# Minibinder design against an archaeal DUF424 family protein

Target sequence: MYVKFHIKGDRTVVAICDKDLIGKTLEDKKQCIEITERFYKGEKKTEKEVAVILQEATNINIIGKKSIALAIKQGVLDKEAVRKIKRIPHAQIYEGN

Starting minibinder: GFSEEEKEDILYNLRFIYQQLIASEEESEEQKRLRKRARELIKILKKAPGSGNPDLRYESDNPQEFVDAVEEALR

Backbone model:
Amino acid sequence: MYVKFHIKGDRTVVAICDKDLIGKTLEDKKQCIEITERFYKGEKKTEKEVAVILQEATNINIIGKKSIALAIKQGVLDKEAVRKIKRIPHAQIYEGN
Amino acid sequence: GFSEEEKEDILYNLRFIYQQLIASEEESEEQKRLRKRARELIKILKKAPGSGNPDLRYESDNPQEFVDAVEEALR
């Protein structure tokens, strides 16, 4: 999985993505998600490393079957919060500022 | 009025845009597109409260502050 930290001032967003999604554009009538290198292609992390990140981060943008399954397994993401675009699951995890 | 699903869809899209804005380069074409889209969604939300809409809350304690913060960032 790729993990990329975006820090601007006191704000942080963690982008988490399955490796095979980089470069794809997913679009339907409701939304368009561009899976760009700039936002999503961070460093490769193991499942154990990502599990730690998921427990600590407060602002997460996460996409892909493997990444979403891990977040659910870790108890930080509710299945009902998972959305799909072109059969690819994605979610946002936000716990306030 | 608005359905609860429609409100949740708009808020989800706004949070997605907000996350992209944090990561975007200032004055980029990407940032300009994101700002324009966010303003459109915020206008839709503001038109929705005709039937008393306290349900703009997200999972946070104060989802209106989230929407306000998005508007401030778009100024």
């Amino acid at each position: 999985m790729y993990v990329k930290f975006h820090i601007k001032g006191d704000r942080t967003v963690v982008a988490i993505c399955d490796k095979d999604l980089i470069g794809k554009t997913l679009e339907d009538k409701k939304q368009c998600i561009e899976i760009t290198e700039r936002f999503y292609k961070g460093e490769k992390k193991t499942e154990k490393e990502v599990a730690v990140i998921l427990q600590e981060a407060t602002n997460i943008n996460i996409i892909g079957k493997k990444s979403i399954a891990l977040a659910i397994k870790q108890g930080v993401l509710d299945k009902e919060a998972v959305r799909k675009i072109k059969r690819i699951p994605h979610a946002q995890i936000y716990e306030g500022n | 009025g608005f359905s609860e699903e429609e409100k949740e869809d708009i808020l989800y899209n706004l949070r997605f845009i907000y996350q992209q804005l944090i990561a975007s380069e200032e004055e980029s074409e990407e940032q300009k597109r994101l700002r324009k889209r966010a303003r459109e969604l915020i206008k839709i939300l503001k038109k929705a409260p005709g039937s008393g809409n306290p349900d703009l809350r997200y999972e946070s304690d104060n989802p209106q502050e989230f929407v306000d913060a998005v508007e401030e960032a778009l100024r």

Nothing here is measured in a lab: every structure and outcome is a computed prediction.

## 1. Tyr12 and Ala23

This mutant has methionine in place of Tyr12 and glutamate in place of Ala23, both in the binder's first helix. In the template (the best design so far), Tyr12 packs against the target's Arg83, His90, Ala91 and Gln92, hydrogen bonding to the last and to His90. Ala23 sits against the target's His6 and Phe39, with a backbone hydrogen bond to Arg38.

The mutant is predicted to hold the target less firmly and is dropped. No reliable pose emerges. Losing the ring or crowding the alanine's site could each be responsible.

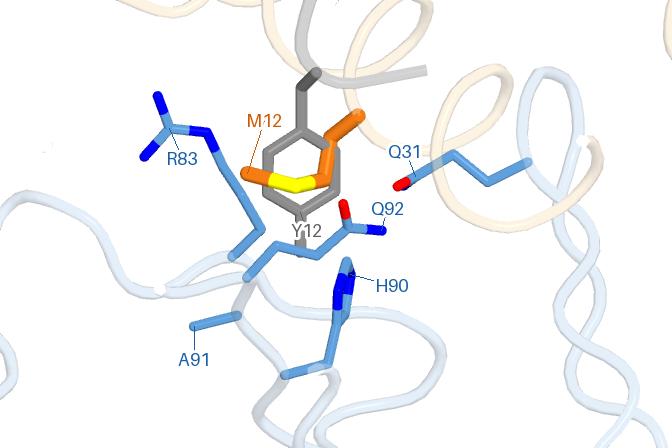
Methionine in place of Tyr12 near the target's Arg83, His90 and Gln92, with the old side chain gray, the new one orange and target residues blue. Throughout, dashed lines are the polar contacts of just the one model drawn; a bond that most other predictions lack is treated as absent in the text.

## 2. Ile22

Glutamate goes in place of Ile22, a first-helix residue resting on the target's Arg11 and Val13.

The substitution looks binding-neutral in the prediction, so the template stays. Glu22 forms a salt bridge with the target's Arg11 and touches Lys8, perhaps offsetting the lost hydrophobic contact.

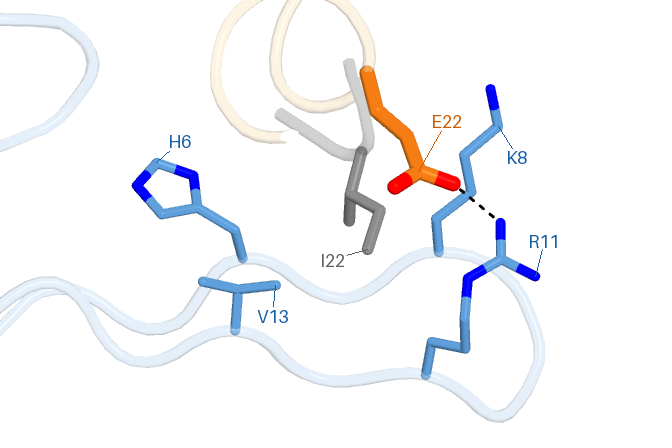
Glutamate in place of Ile22, with the target's Lys8, Arg11 and Val13.

## 3. Arg15

Tyrosine goes in place of Arg15, which lies against the target's Tyr94 from the first helix.

The modelled association seems to hold steady, and the template is unchanged. Tyr15 packs on the target's Gln92 and Tyr94 and hydrogen bonds to Asn59. The added contacts bring no evident benefit.

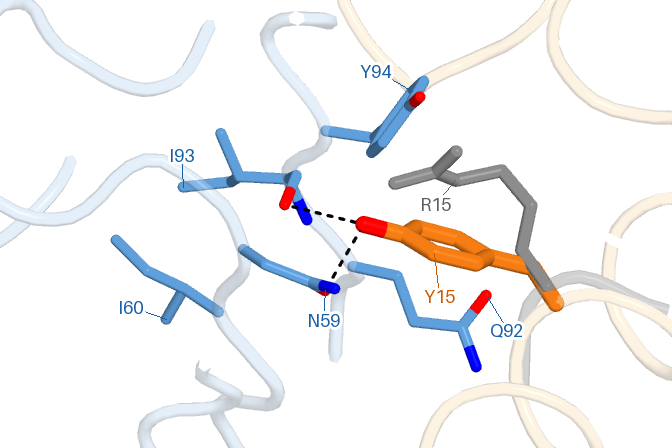
Tyrosine in place of Arg15, with the target's Asn59, Gln92 and Tyr94.

## 4. Glu5 and Glu8

Early in the first helix, valine goes in place of Glu5 and aspartate in place of Glu8. Glu5 only grazes the target's Lys30, while Glu8 has a backbone hydrogen bond with the target's Arg83.

Predicted affinity is on a par with the template, which stays. Val5 has no lasting contact and Asp8 just brushes the target's Arg83, suggesting that these peripheral contacts contribute little.

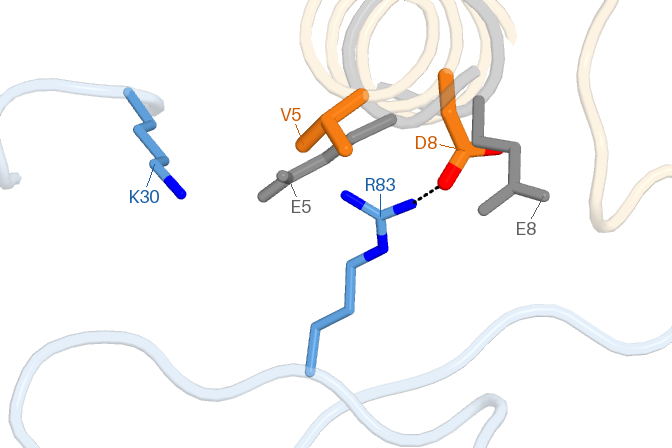
Aspartate in place of Glu8 and valine in place of Glu5, with the target's Lys30 and Arg83.

## 5. Glu8 and Gln19

This mutant has lysine in place of Glu8, the partner of the target's Arg83, and isoleucine in place of Gln19. From the middle of the first helix, Gln19 touches the target's Val13 and hydrogen bonds to Asn61.

Its computed affinity roughly equals the template's, and neither substitution is kept. The pose shifts, Lys8 hardly reaches the target's Arg83, and Ile19 packs on the target's Val13 and Phe39. Even charge reversal at binder position 8 appears tolerable.

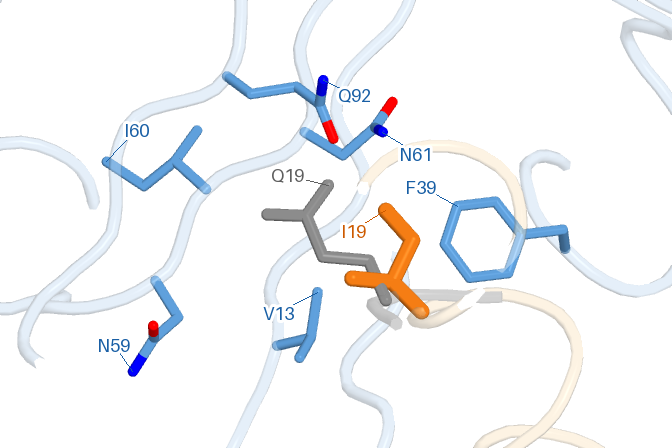
Isoleucine in place of Gln19, with the target's Val13, Phe39 and Asn61.

## 6. Gln19

Isoleucine in place of Gln19 now comes alone, again removing the hydrogen bond to the target's Asn61.

The binder is predicted to hold the target about as firmly, so the template remains. Ile19 again meets the target's Val13 and Phe39. The binder's Phe16 gains contact with the target's Gln92, while its Ile22 leaves the target's Val13. Hydrophobic packing seems an even trade for the hydrogen bond.

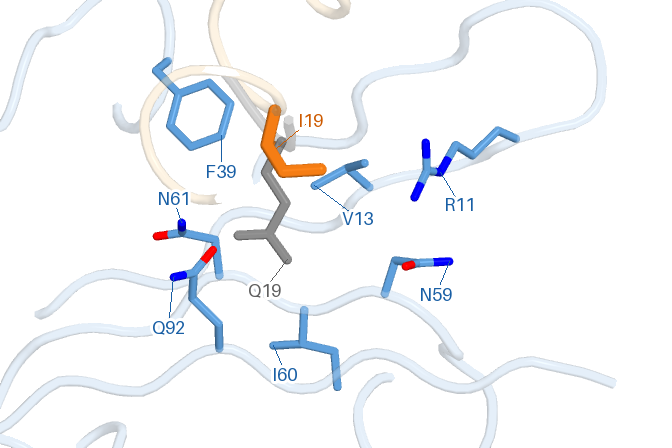
Isoleucine alone in place of Gln19, with the target's Val13, Phe39, Asn61 and Gln92.

## 7. Tyr12

Arginine goes in place of Tyr12, whose ring spans the target's Arg83 and His90 through Gln92.

The substitution is predicted to hurt binding and is dropped. Arg12 retains only the contact with the target's Arg83, bringing two positive charges together. The lost ring packing and hydrogen bonds probably matter, with repulsion a possible extra cost.

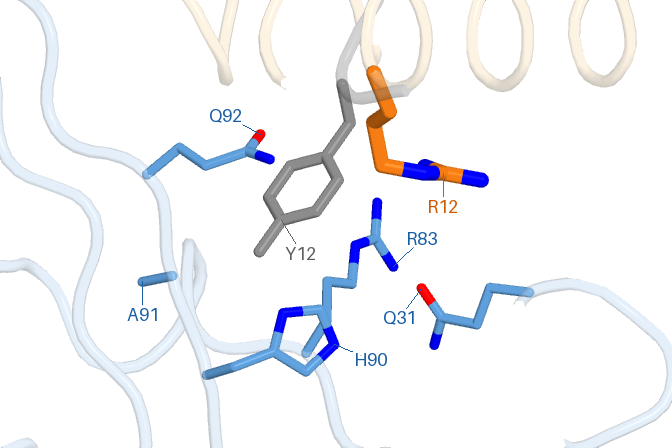
Arginine in place of Tyr12, with the target's Arg83, His90 and Gln92.

## 8. Gln19

Methionine goes in place of Gln19, beside the target's Val13 and Asn61.

The modelled association seems to improve, and this mutant becomes the template. Met19 packs on the target's Val13, Ile60, Asn61 and Tyr94. Its slender, flexible side chain plausibly fits this largely hydrophobic strand surface better than polar glutamine or branched isoleucine. The binder's Phe16 also engages the target's Gln92, but it does so with Ile19 too.

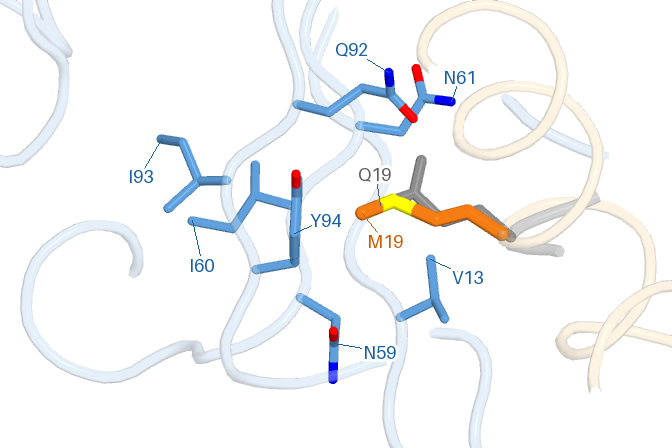
Methionine in place of Gln19, with the target's Val13, Ile60, Asn61 and Tyr94.

## 9. Arg15, Phe16, Lys47 and Pro49

The substitutions are lysine in place of Arg15, asparagine in place of Phe16, glutamate in place of Lys47 and isoleucine in place of Pro49. Arg15 touches the target's Gln92 and Tyr94, and Phe16 its Ile33, Asn61 and Gln92. Lys47, in the second helix, and Pro49, in a loop, have no stable target contact.

Predicted affinity stays about level, and none is kept. Lys15 preserves the packing. Asn16 hydrogen bonds to the target's Asn61 and keeps a backbone bond with Gln92, perhaps compensating for the missing ring. The other two remain off the interface.

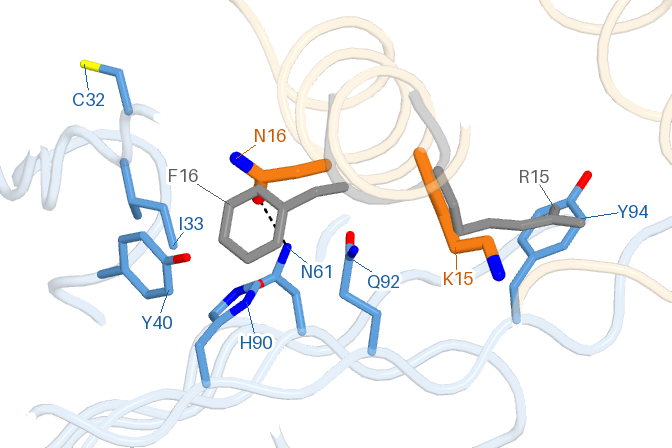
Asparagine in place of Phe16 and lysine in place of Arg15, with the target's Ile33, Asn61, Gln92 and Tyr94.

## 10. Tyr12 and Arg15

Serine goes in place of Tyr12, which covers the target's Arg83, His90 and Gln92. Leucine goes in place of Arg15, next to the target's Gln92 and Tyr94.

Computed affinity trails the template's, so both are dropped. The pose shifts, and Ser12 hydrogen bonds to the target's Arg83 and Gln92 but loses His90. Leu15 keeps arginine's partners, making the missing ring the likelier cause, though the pair is not separated.

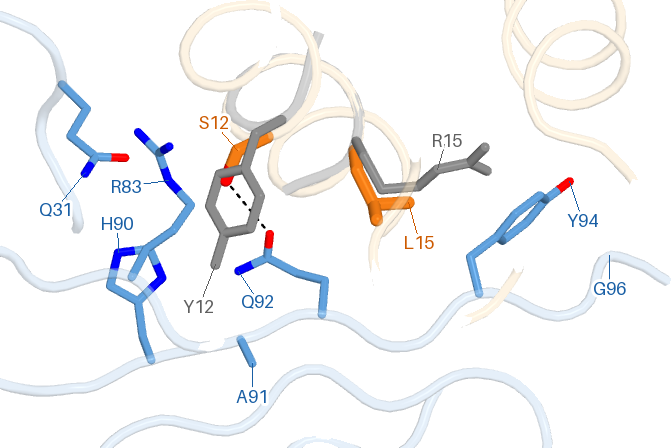
Serine in place of Tyr12 and leucine in place of Arg15, with the target's Arg83, His90, Gln92 and Tyr94.

## 11. Arg15, Ile22, Phe66 and Ala73

This mutant has lysine in place of Arg15, valine in place of Ile22, and leucine in place of both Phe66 and Ala73. Arg15 contacts the target's Gln92 and Tyr94, and Ile22 its Val13. In the third helix, Phe66 skims the target's Asn97 and Ala73 makes no lasting contact.

The binder is predicted to grip more firmly, and all four enter the template. In a shifted pose, Lys15 keeps the same partners, Val22 touches the target's Arg11 and Val13, Leu66 its Tyr94, and Leu73 its Arg11. Recruiting the third helix may explain the gain, but no single substitution can be credited.

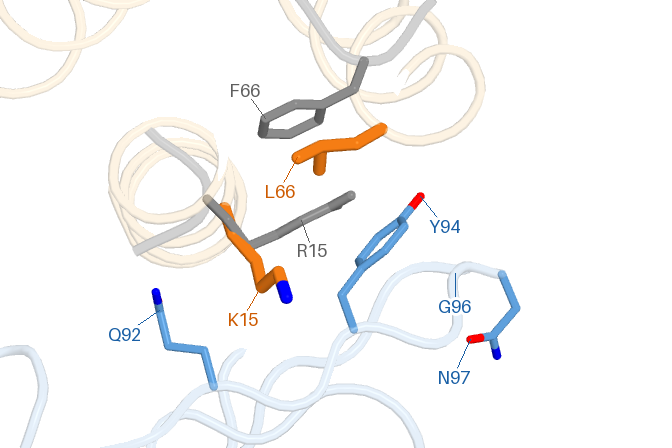
Lysine in place of Arg15 and leucine in place of Phe66, with the target's Gln92, Tyr94 and Asn97.

## 12. Asp9, Leu21, Ala23 and Glu72

Methionine goes in place of Asp9, asparagine in place of Leu21, proline in place of Ala23 and alanine in place of Glu72. Asp9 forms salt bridges with the target's Lys30 and Arg83, and third-helix Glu72 with its Arg11. Leu21 has a backbone hydrogen bond with the target's Lys8, and Ala23 meets its His6, Arg38 and Phe39.

The set is predicted to hurt binding badly and is discarded. The pose moves, Met9 offers only packing, and Asn21 and Ala72 lose contact. Pro23 sits by the target's Lys8 and Arg11. Lost salt bridges and proline's tendency to break helices are both plausible causes.

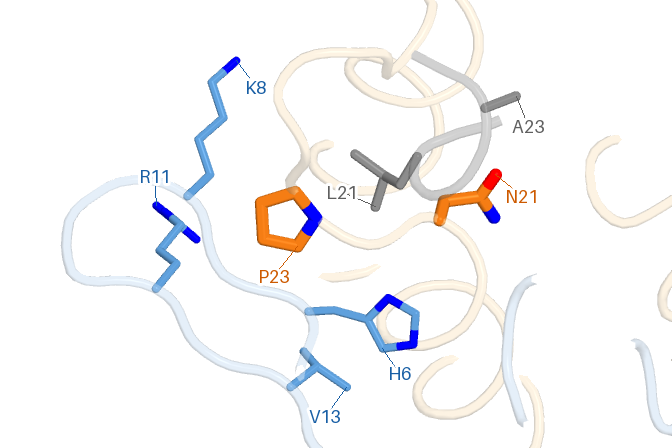
Proline in place of Ala23 and asparagine in place of Leu21 near the target's His6, Lys8 and Arg11, with the old binder laid onto the new pose.

## 13. Met19

Tryptophan goes in place of Met19, now nestled among the target's Val13, Asn59, Ile60, Asn61, Gln92 and Tyr94.

The modelled association deteriorates sharply, and methionine stays. Trp19 gains the target's Arg11 but loses Ile60, Asn61 and Gln92 as the pose shifts. The rigid indole is probably too bulky for the site.

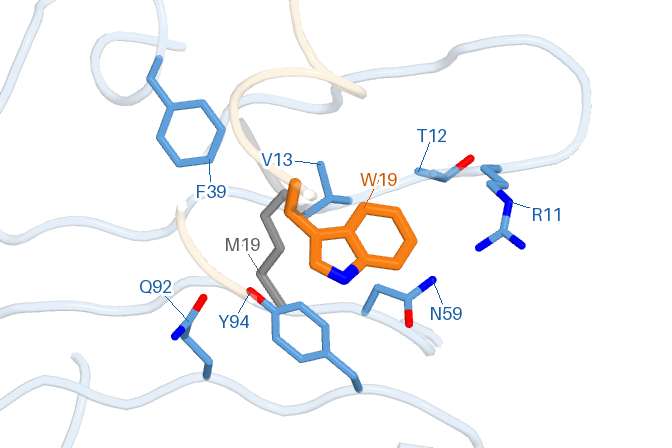
Tryptophan in place of Met19, with the target's Arg11, Val13, Asn59 and Tyr94.

## 14. Glu5, Tyr12, Leu21 and Leu66

This mutant has glutamine in place of Glu5, phenylalanine in place of Tyr12, proline in place of Leu21 and glutamine in place of Leu66. Glu5 now pairs with the target's Lys30, Tyr12 hydrogen bonds to its His90, Leu21 meets its Lys8, and Leu66 packs on its Tyr94.

Predicted affinity shows a large loss, and nothing is kept. With no trustworthy pose, contacts cannot explain it. Candidates include the missing tyrosine hydroxyl, a helix-distorting proline, and the lost charge or hydrophobic packing.

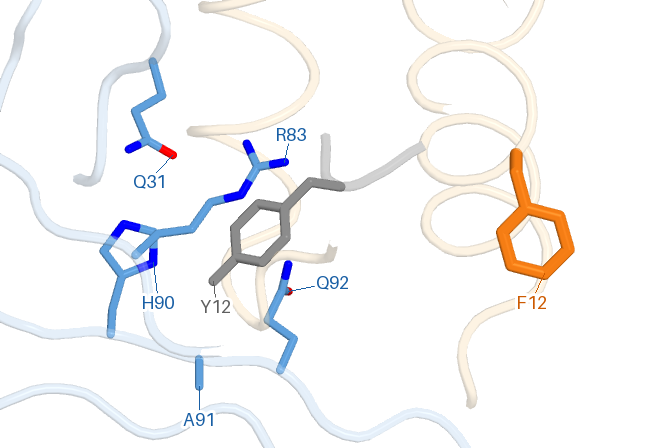
Phenylalanine in place of Tyr12 near the target's Arg83, His90 and Gln92, with the mutant laid onto the template's pose.

## 15. Gln20 and Ala69

Histidine goes in place of Gln20, which hydrogen bonds to the target's Arg38 and touches Phe39. Aspartate goes in place of Ala69, a third-helix residue just brushing the target's Tyr94.

Computed affinity exceeds the template's, and both are carried forward. His20 keeps only the target's Phe39. Asp69 forms a salt bridge with the target's Arg11 and hydrogen bonds to Tyr94 and Asn97. This polar network is the likelier source of the gain, though aspartate is not tested alone.

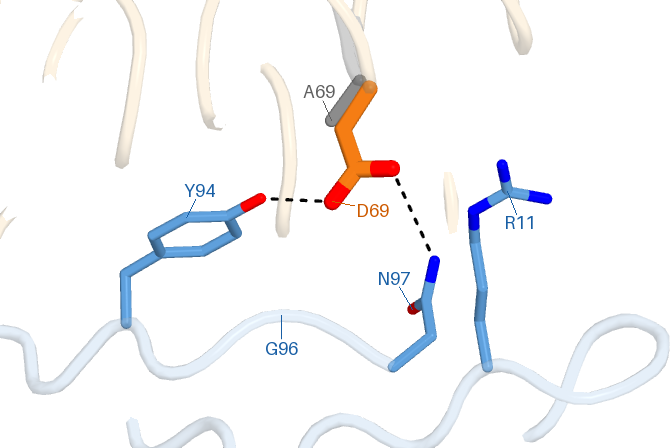
Aspartate in place of Ala69, with the target's Arg11, Tyr94 and Asn97.

## 16. Tyr12

Histidine goes in place of Tyr12, which packs on the target's Arg83, His90 and Gln92 and hydrogen bonds to the latter two.

The binder is predicted to hold the target far less firmly, so tyrosine stays. His12 packs on the same residues and hydrogen bonds to the target's Gln31 and Gln92, but no longer to His90. The smaller ring probably lacks the reach of tyrosine's hydroxyl.

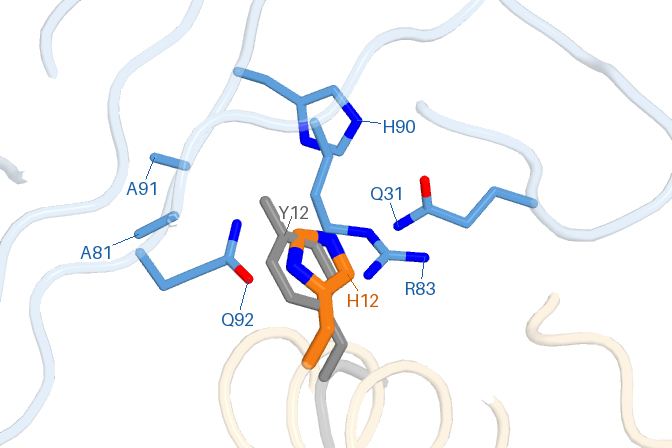
Histidine in place of Tyr12, with the target's Gln31, Arg83, His90 and Gln92.

## The best design

Mutant 15 is the best overall, with a confidently modelled interface and far better predicted binding than the start. It carries Lys15, Met19, His20, Val22, Leu66, Asp69 and Leu73.

Final sequence: GFSEEEKEDILYNLKFIYMHLVASEEESEEQKRLRKRARELIKILKKAPGSGNPDLRYESDNPQELVDDVEELLR

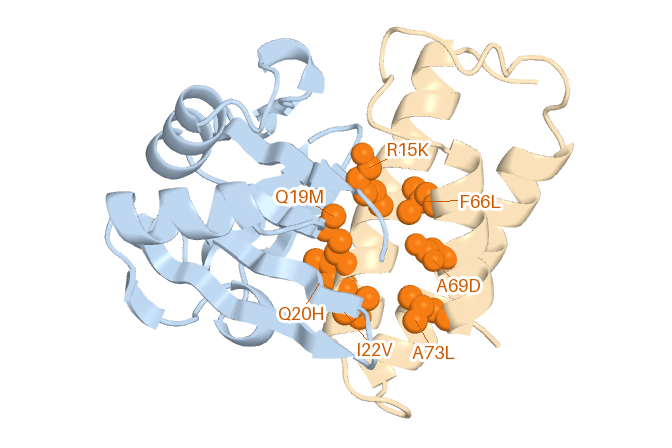
The final complex, with the target pale blue, the binder pale orange and side chains that differ from the start as orange spheres.

## What this target wants

The predictions favor a first helix anchored by Tyr12, against the target's Arg83, His90 and Gln92, and by slender, hydrophobic Met19, between the target's Val13, Ile60 and Tyr94. Binder positions 5, 8, 15, 16 and 22 appear more tolerant.

They also favor, on evidence from combined substitutions, a third helix that engages the target's Arg11 and Tyr94 through leucines at 66 and 73 and acidic residues at 69 and 72. Asp9, facing the target's Lys30 and Arg83, and small Ala23, against its His6 and Phe39, look worth keeping.

The predictions argue against replacing Tyr12 or putting a bulky ring at binder position 19. Less certainly, they warn against removing salt bridges to the target's basic residues or placing proline late in the first helix.